Antibody variable domains against ribosomal protein L22

The binder covers a mostly helical surface of 50S ribosomal protein L22, a component of the bacterial large ribosomal subunit. The patch includes a short loop and mixes acidic and basic side chains with histidines, tyrosines and leucines. All structures and outcomes here come from a structural model, and however plausible, they have not been checked by experiment.

The target sequence is: MSLKNYTASTVLNYTPQKARLVLNIIRGMVLSQALEQLAHNSRPKSKKIYHLLLSAASNLSLVETEYDKFKVDSIFAEEAQRLYRSIPRARGTAHRIARRYSRIKVTLAAI

The starting binder, an antibody Fv, is: VH: QVQLQESGPGLVAPSQSLSITCTVSGFSLTDYSLNWVRQPPGKGLEWLGMISGSGNLYYNSALKSRLSISKDNSKSQVFLKMNSLHTDDTARYYCARLRGYDLRYWGQGTTLTVSS VL: DIVLTQSPASLSASVGETVTITCRASGNIDGTLAWYQQKQGKSPQLLVYSASYLKDGVPSRFSGSGSGTQYSLKINSLQPEDFGSYYCQHDDDYIITFGGGTKLEIK

Structure prediction before any mutation:
């Protein structure tokens, strides 16, 4: 199987530029410290990134006492595809809305 | 070892003020949020407010006008003050440390009785 | 403001049974939900965080699940030491809310 170059990923309804404001704070941190930093951050989507880190830890079968032994080795945002839906031609229908999404990928590594 | 211990007056008359202290050890108050929670006898848990590591304050909106939370980082102490006490404020008062999005560590609590 | 509604308010069950307690949020909370056990005269103790993660040391007969607005705590093979009260909790941008509680009595 081809090597997966990240531990977990998620998609956020958030621009990559805005996501990076949060990601840059935690990049390189010990996992336990990164989780606490995210919980104390009031920016939108901090909870989703927090749960992304928990998902990554779960993918490595880490228990909570091991979070001090891993770091956020890399984390980055890519532009995700904008989604549109076709809308029936009818008076008073909702308009097509372009939503900007980011794909966030994280890699955890042992210290 | 993370430890939290509440201390307070025990018995207070209505209309007076409450002052309770939470003394912590095993961590720095600059790194973690500290929360106050109360539980009236036989009833559920009610969050009162919190002070963040950086000193930001958040209060239960129903009680905000009567509450004041402060801390002294160097003494490892967090203070809860509540004025205009009613008999309905009779409860066990806890301090608890937030970790992530959950209250991971709790003190034993201290009982406040508001009675004339 | 997020409101958490627990059900049932009280529950009686026999040792060895499996029980489920539910917590419904008034809006999407994205799995940011914790479960606590409180034995009489004691402080609450964390069981489950972020909907489904067991705190270290919690017996594996406890499990949490759910997403969006609906969450559950399941206790398999109920033991006598499991009686007490259970609370769900959410943290909405530093504003903490508790469910009303569920009292579990062992027959």
């Amino acid at each position: 199987m081809s090597l997966k170059n990240y531990t977990a990923s998620t998609v956020l309804n958030y621009t990559p530029q805005k996501a990076r404001l949060v990601l840059n704070i935690i990049r390189g941190m010990v996992l336990s410290q990164a989780l606490e930093q995210l919980a104390h951050n009031s920016r939108p989507k901090s909870k989703k990134i927090y749960h992304l880190l928990l998902s990554a830890a779960s993918n490595l079968s880490l228990v909570e006492t091991e979070y001090d032994k891993f770091k956020v080795d890399s984390i980055f945002a890519e532009e995700a595809q904008r989604l549109y839906r076709s809308i029936p031609r009818a008076r008073g229908t909702a308009h097509r809305i372009a939503r900007r999404y980011s794909r966030i990928k994280v890699t955890l590594a042992a210290i | 070892q993370v430890q939290l211990q509440e201390s307070g007056p025990g018995l207070v008359a209505p209309s007076q003020s409450l002052s309770i202290t939470c003394t912590v050890s095993g961590f720095s108050l600059t790194d973690y949020s500290l929360n106050w929670v109360r539980q009236p006898p036989g009833k559920g848990l009610e969050w009162l407010g919190m002070i963040s590591g950086s000193g930001n304050l958040y209060y239960n909106s129903a009680l905000k006008s009567r509450l004041s939370i402060s801390k002294d980082n160097s003494k490892s102490q967090v203070f809860l003050k509540m004025n205009s006490l009613h008999t309905d404020d009779t409860a066990r008062y806890y301090c608890a440390r937030l970790r992530g999005y959950d209250l991971r560590y709790w003190g034993q609590g201290t009982t406040l009785t508001v009675s004339s | 403001d997020i409101v958490l509604t627990q059900s049932p308010a009280s529950l009686s069950a026999s040792v060895g049974e499996t029980v489920t307690i539910t917590c419904r949020a008034s809006g999407n909370i994205d799995g940011t939900l914790a479960w606590y056990q409180q034995k009489q005269g004691k402080s609450p103790q964390l069981l489950v965080y972020s909907a489904s993660y067991l705190k270290d040391g919690v017996p594996s007969r406890f499990s949490g699940s759910g997403s969006g607005t609906q969450y559950s705590l399941k206790i398999n093979s109920l033991q006598p030491e499991d009686f007490g009260s259970y609370y769900c909790q959410h943290d909405d941008d530093y504003i903490i809310t508790f469910g009303g509680g569920t009292k579990l009595e062992i027959k």

Residues are numbered sequentially along each chain, not by an antibody scheme. Binder residues are labelled heavy-chain or light-chain, and all others belong to the target. Each mutant is made from, and compared with, the best design so far, called the template.

At the start, heavy-chain Tyr101 in CDR-H3 rests against Ala39, Lys47 and Tyr50, and heavy-chain Arg104 forms a salt bridge with Glu64. Light-chain Asp30 pairs with Lys48, light-chain Tyr49 and Tyr53 lie against Leu54, and light-chain Tyr94 meets His40.

Heavy-chain G100I comes out far behind in the prediction. The glycine, in CDR-H3, hydrogen-bonds to Glu36 through its backbone, whereas with isoleucine the model finds no reliable placement for the binder. A side chain that branches so close to the backbone may be hard to fit into this loop.

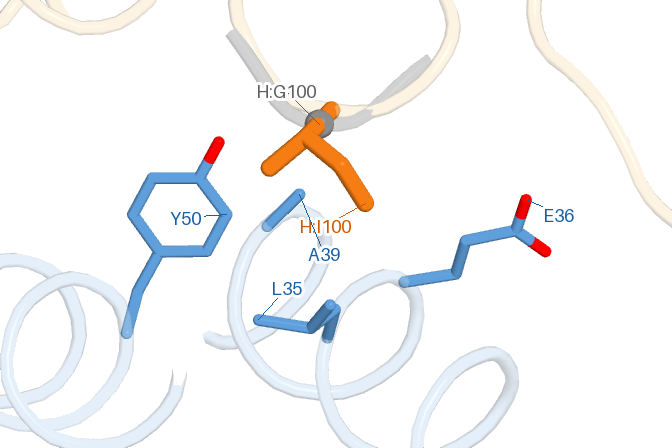
Heavy-chain G100I near Leu35, Glu36, Ala39 and Tyr50, with the old side chain in gray, the new one in orange and target residues in blue. Throughout, dashed lines are the polar contacts of just the one model drawn; a bond that most other predictions lack is treated as absent in the text.

Heavy-chain Y32K comes out far ahead in the prediction and becomes the template. The CDR-H1 tyrosine merely leans on Glu36, while the lysine forms a salt bridge with it. Heavy-chain Gly100 gives up its bond to Glu36, and heavy-chain Tyr101 gains one to the backbone of His40. A positive charge on a flexible side chain is a natural partner for a carboxylate, which probably explains the gain.

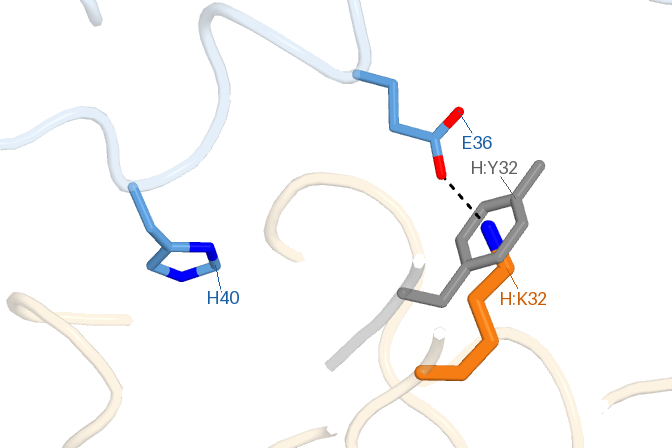
Heavy-chain Y32K with Glu36 and His40.

With heavy-chain L98Q+G100Y, the prediction puts the mutant ahead, and both mutations are carried forward. The glutamine lies against His40, as the leucine did. Where the glycine only grazed the target, the tyrosine ring settles against Leu35, Glu36 and Tyr50. Heavy-chain Arg99 gains a salt bridge to Glu36, and light-chain Tyr49 trades its contact with Leu54 for a hydrogen bond to Tyr67, while heavy-chain Tyr101 lets go of His40. A flat ring may cover this surface in a way isoleucine cannot, but the credit cannot be divided between the two mutations.

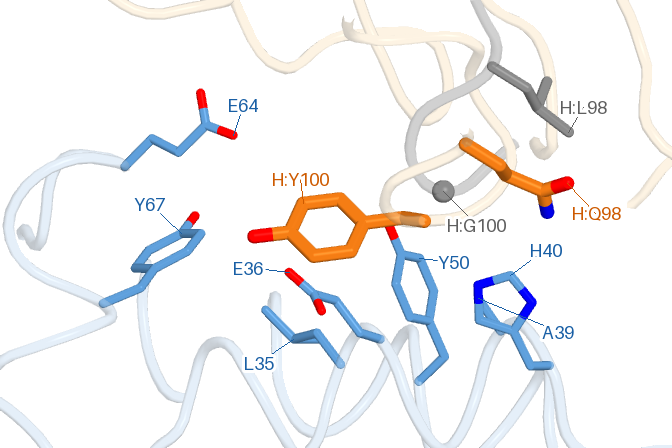
Heavy-chain L98Q+G100Y among Leu35, Glu36, Ala39, His40 and Tyr50.

Heavy-chain Y101N + light-chain Y49V falls far behind in the prediction. In the template, heavy-chain Tyr101 lies across Ala39, Lys47 and Tyr50, and light-chain Tyr49, a framework residue, touches Glu64 and hydrogen-bonds to Tyr67. With both rings replaced by smaller groups, the complex can no longer be modelled with confidence. Lost surface coverage is a plausible cause, at either position or both.

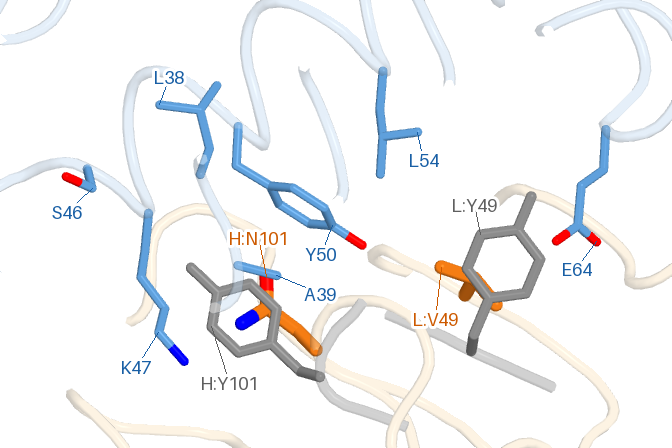
Heavy-chain Y101N + light-chain Y49V with Ala39, Lys47, Tyr50, Leu54 and Glu64.

For heavy-chain Y101F + light-chain Y53D, the predicted result is also far behind the template. Phenylalanine keeps the ring that meets Ala39, Lys47 and Tyr50 but lacks the hydroxyl. The CDR-L2 mutation puts a short, charged side chain where a tyrosine covered the nonpolar Leu54. No dependable binding arrangement emerges, so this pair cannot show whether the missing hydroxyl or the aspartate is responsible.

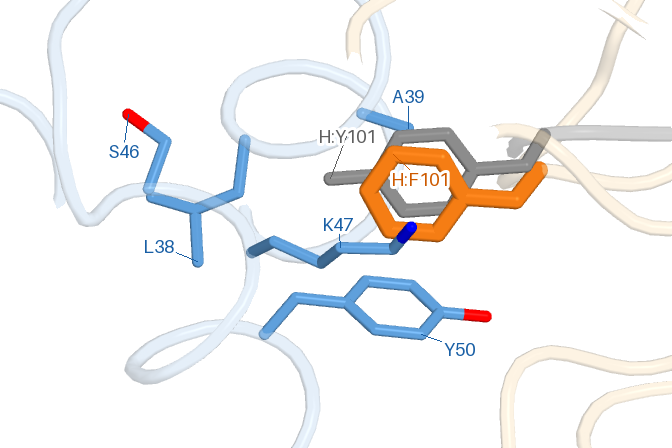
Heavy-chain Y101F with Leu38, Ala39, Ser46, Lys47 and Tyr50.

Heavy-chain R99H leaves the design far behind in the prediction. This CDR-H3 arginine forms salt bridges with Glu36 and Glu64, and its backbone hydrogen-bonds to His40. Histidine manages only a hydrogen bond to Glu64, and light-chain contacts with Tyr50, Thr65 and Tyr67 are lost too. Being shorter and mostly uncharged at neutral pH, it is probably unable to link the glutamates.

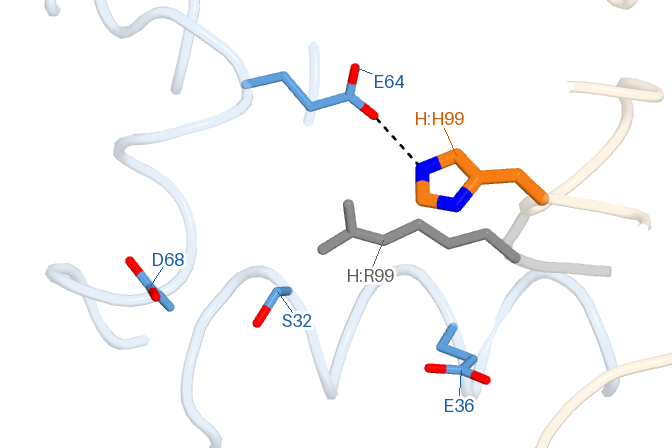
Heavy-chain R99H with Ser32, Glu36, Glu64 and Asp68.

Heavy-chain R97N comes out about level in the prediction, so the template keeps its arginine. Neither side chain makes a lasting contact with the target at this CDR-H3 position, which fits the lack of effect. Heavy-chain Tyr100 picks up a hydrogen bond to Glu64, without evident benefit.

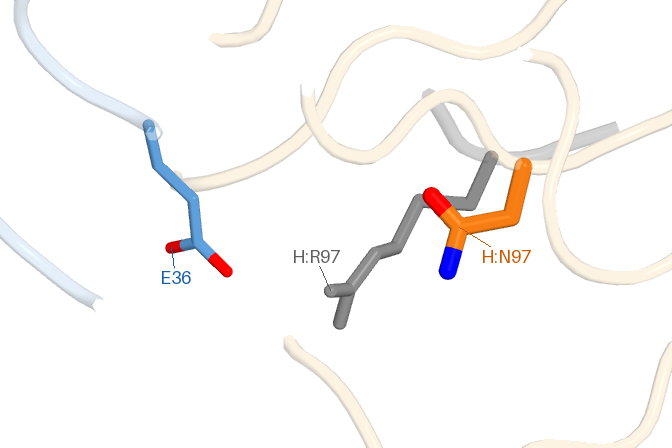
Heavy-chain R97N with Glu36.

Heavy-chain S33N moves ahead in the prediction and is the new template. The CDR-H1 serine hardly reaches His40, while the somewhat larger asparagine sits against it. CDR-H3 also engages more closely: heavy-chain Arg97 now forms a salt bridge with Glu36, and heavy-chain Gln98 and Tyr101 hydrogen-bond to the backbones of Ala39 and Leu38, respectively. Filling the space beside His40 may help seat the neighbouring loop.

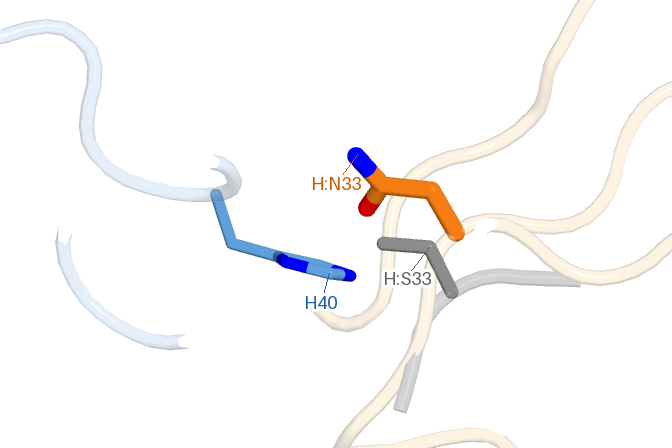
Heavy-chain S33N with His40.

The prediction places heavy-chain Y101A far behind. Alanine can neither reach the Leu38 backbone nor cover Ala39, Lys47 and Tyr50, and the binder has no convincing position on the target. Since this mutation is made alone, it points directly to the tyrosine side chain as a mainstay of the modelled interface.

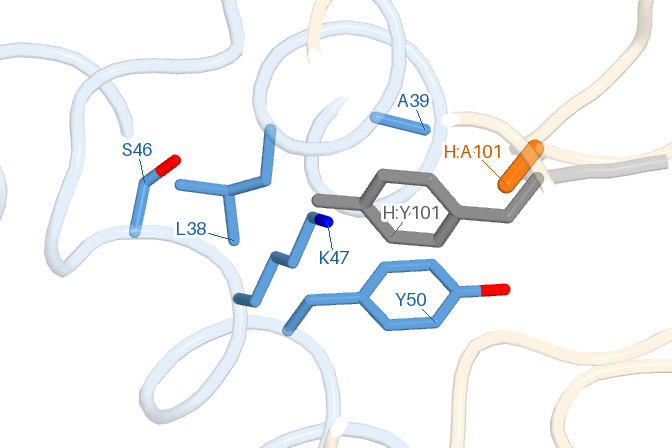
Heavy-chain Y101A with Leu38, Ala39, Ser46, Lys47 and Tyr50.

Heavy-chain D31N + light-chain Y94F roughly ties with the template in the prediction and is not kept. Heavy-chain position 31, in CDR-H1, only brushes His40 with either side chain. In CDR-L3, the tyrosine hydrogen-bonds to the backbone of His40, Asn41 and Ser42, while phenylalanine simply rests on His40 and Ser42. Ring contact seems able to stand in for those bonds, unless the two mutations offset each other.

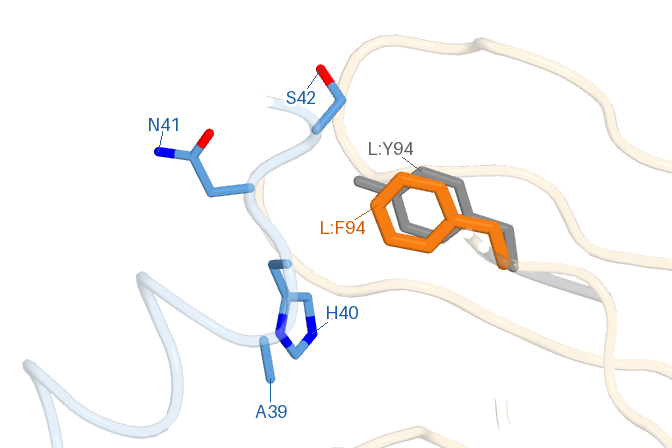
Light-chain Y94F with Ala39, His40, Asn41 and Ser42.

Light-chain L54F+D92N makes little difference to the prediction, and the template stays. Before and after, light-chain position 54 in CDR-L2 scarcely meets Glu64, and light-chain position 92 in CDR-L3 scarcely meets Lys47. Both appear too peripheral for the added bulk or the lost charge to matter.

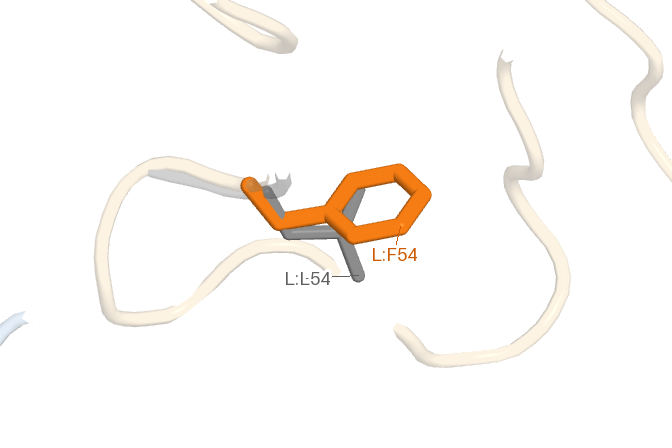
Light-chain L54F, with no target residue near enough to be drawn.

Heavy-chain Y100R + light-chain T32S ends up far behind in the prediction. The heavy chain loses the ring that lies on Leu35, Glu36 and Tyr50. In CDR-L1, the threonine that touches Lys47 and hydrogen-bonds to His51 loses its methyl group. The model cannot place this mutant reliably. Arginine may be a poor match for the leucine and tyrosine despite the nearby glutamate, though the serine could share the blame.

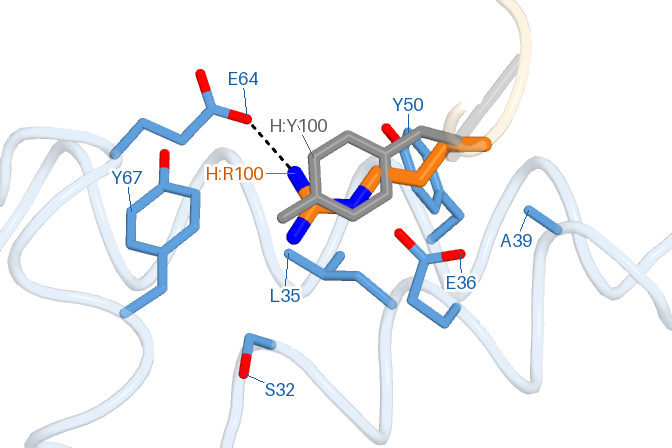
Heavy-chain Y100R with Leu35, Glu36, Ala39, Tyr50 and Glu64.

With light-chain Y94W, the prediction is about even, and the tyrosine is retained. Tryptophan replaces the hydrogen bonds to the His40–Ser42 backbone with one to the backbone of Ala39, and spreads over His40, Asn41 and Ser42. Together with the phenylalanine result, this suggests that the target loop accepts various aromatic rings.

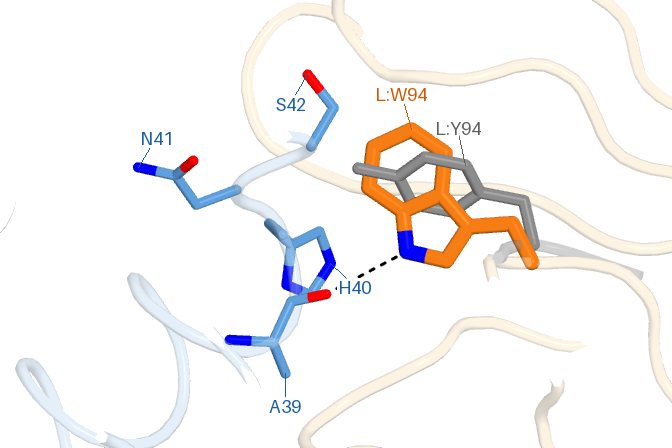
Light-chain Y94W with Ala39, His40, Asn41 and Ser42.

Heavy-chain Y100E drops far behind in the prediction. The glutamate touches Ala39 and hydrogen-bonds to Tyr50, but leaves Leu35 and Glu36 uncovered. Light-chain Tyr49 regains contact with Leu54, while heavy-chain Asn33, Arg97 and Gln98 lose their contact with His40, salt bridge to Glu36 and bond to Ala39, respectively. The likely cost is the missing ring, compounded by a negative charge near Glu36.

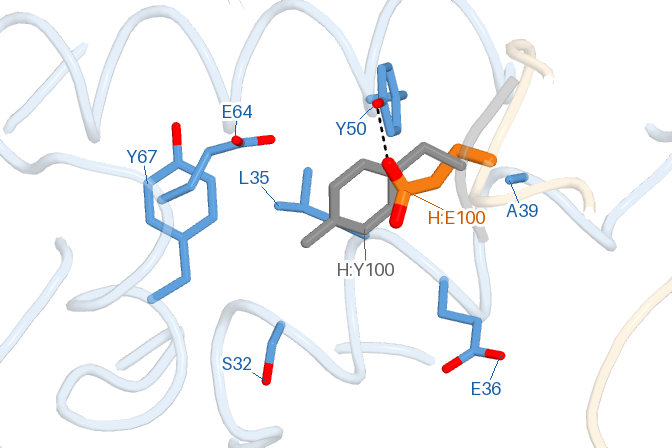
Heavy-chain Y100E with Leu35, Glu36, Ala39, Tyr50 and Glu64.

Heavy-chain K32Y + light-chain T32I comes out far behind in the prediction. The restored tyrosine offers Glu36 a hydrogen bond in place of a salt bridge. The isoleucine touches Tyr50, giving up the threonine's contact with Lys47 and its bond to His51. The CDR-H3 links from heavy-chain Arg97, Gln98 and Tyr101 to Glu36, Ala39 and Leu38 also disappear. The earlier gain from Y32K alone suggests that losing the lysine matters, while the isoleucine's share is unknown.

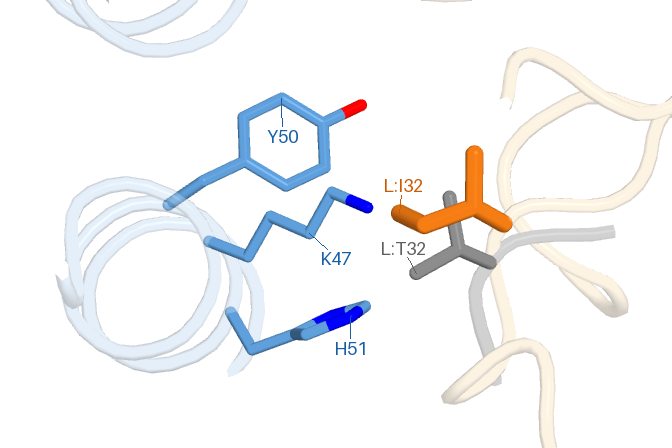
Light-chain T32I with Lys47, Tyr50 and His51.

The best design overall carries heavy-chain Y32K+S33N+L98Q+G100Y with the original light chain. It comes out far ahead of the start in the prediction, and its interface is modelled with confidence.

Its sequence is: VH: QVQLQESGPGLVAPSQSLSITCTVSGFSLTDKNLNWVRQPPGKGLEWLGMISGSGNLYYNSALKSRLSISKDNSKSQVFLKMNSLHTDDTARYYCARQRYYDLRYWGQGTTLTVSS VL: DIVLTQSPASLSASVGETVTITCRASGNIDGTLAWYQQKQGKSPQLLVYSASYLKDGVPSRFSGSGSGTQYSLKINSLQPEDFGSYYCQHDDDYIITFGGGTKLEIK

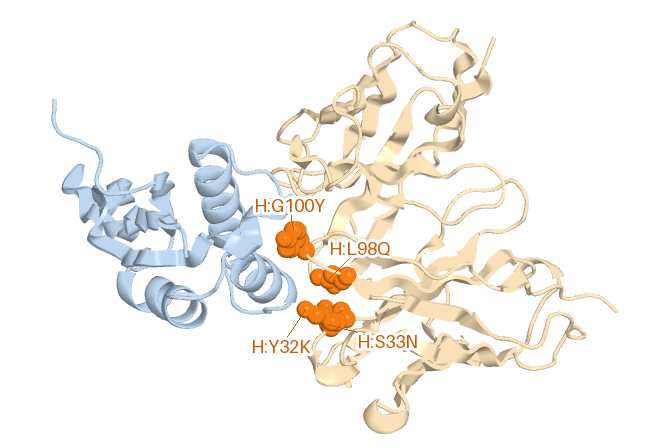
The final complex, with the target in pale blue, the binder in pale orange and the side chains that differ from the start as orange spheres.

Against this surface, the predictions favor long, positively charged side chains facing the glutamates: lysine at heavy-chain 32 for Glu36, and arginine at heavy-chain 99 for Glu36 and Glu64, supported by heavy-chain Arg97 and Arg104. They favor tyrosines at heavy-chain 100 and 101, covering Leu35, Ala39, Lys47 and Tyr50. Beside His40 they favor asparagine at heavy-chain 33, with glutamine at heavy-chain 98 supported only as part of a pair.

In the light chain, Asp30 meets Lys48, and an aromatic ring at position 94 meets the His40–Ser42 loop, with tyrosine, phenylalanine and tryptophan faring about equally. Light-chain Thr32, Tyr49 and Tyr53 are prudent to keep, although each was changed only alongside a heavy-chain mutation. The predictions argue against removing positive charge from heavy-chain 32 or 99, shrinking heavy-chain Tyr101, or placing isoleucine, glutamate or possibly arginine at heavy-chain 100.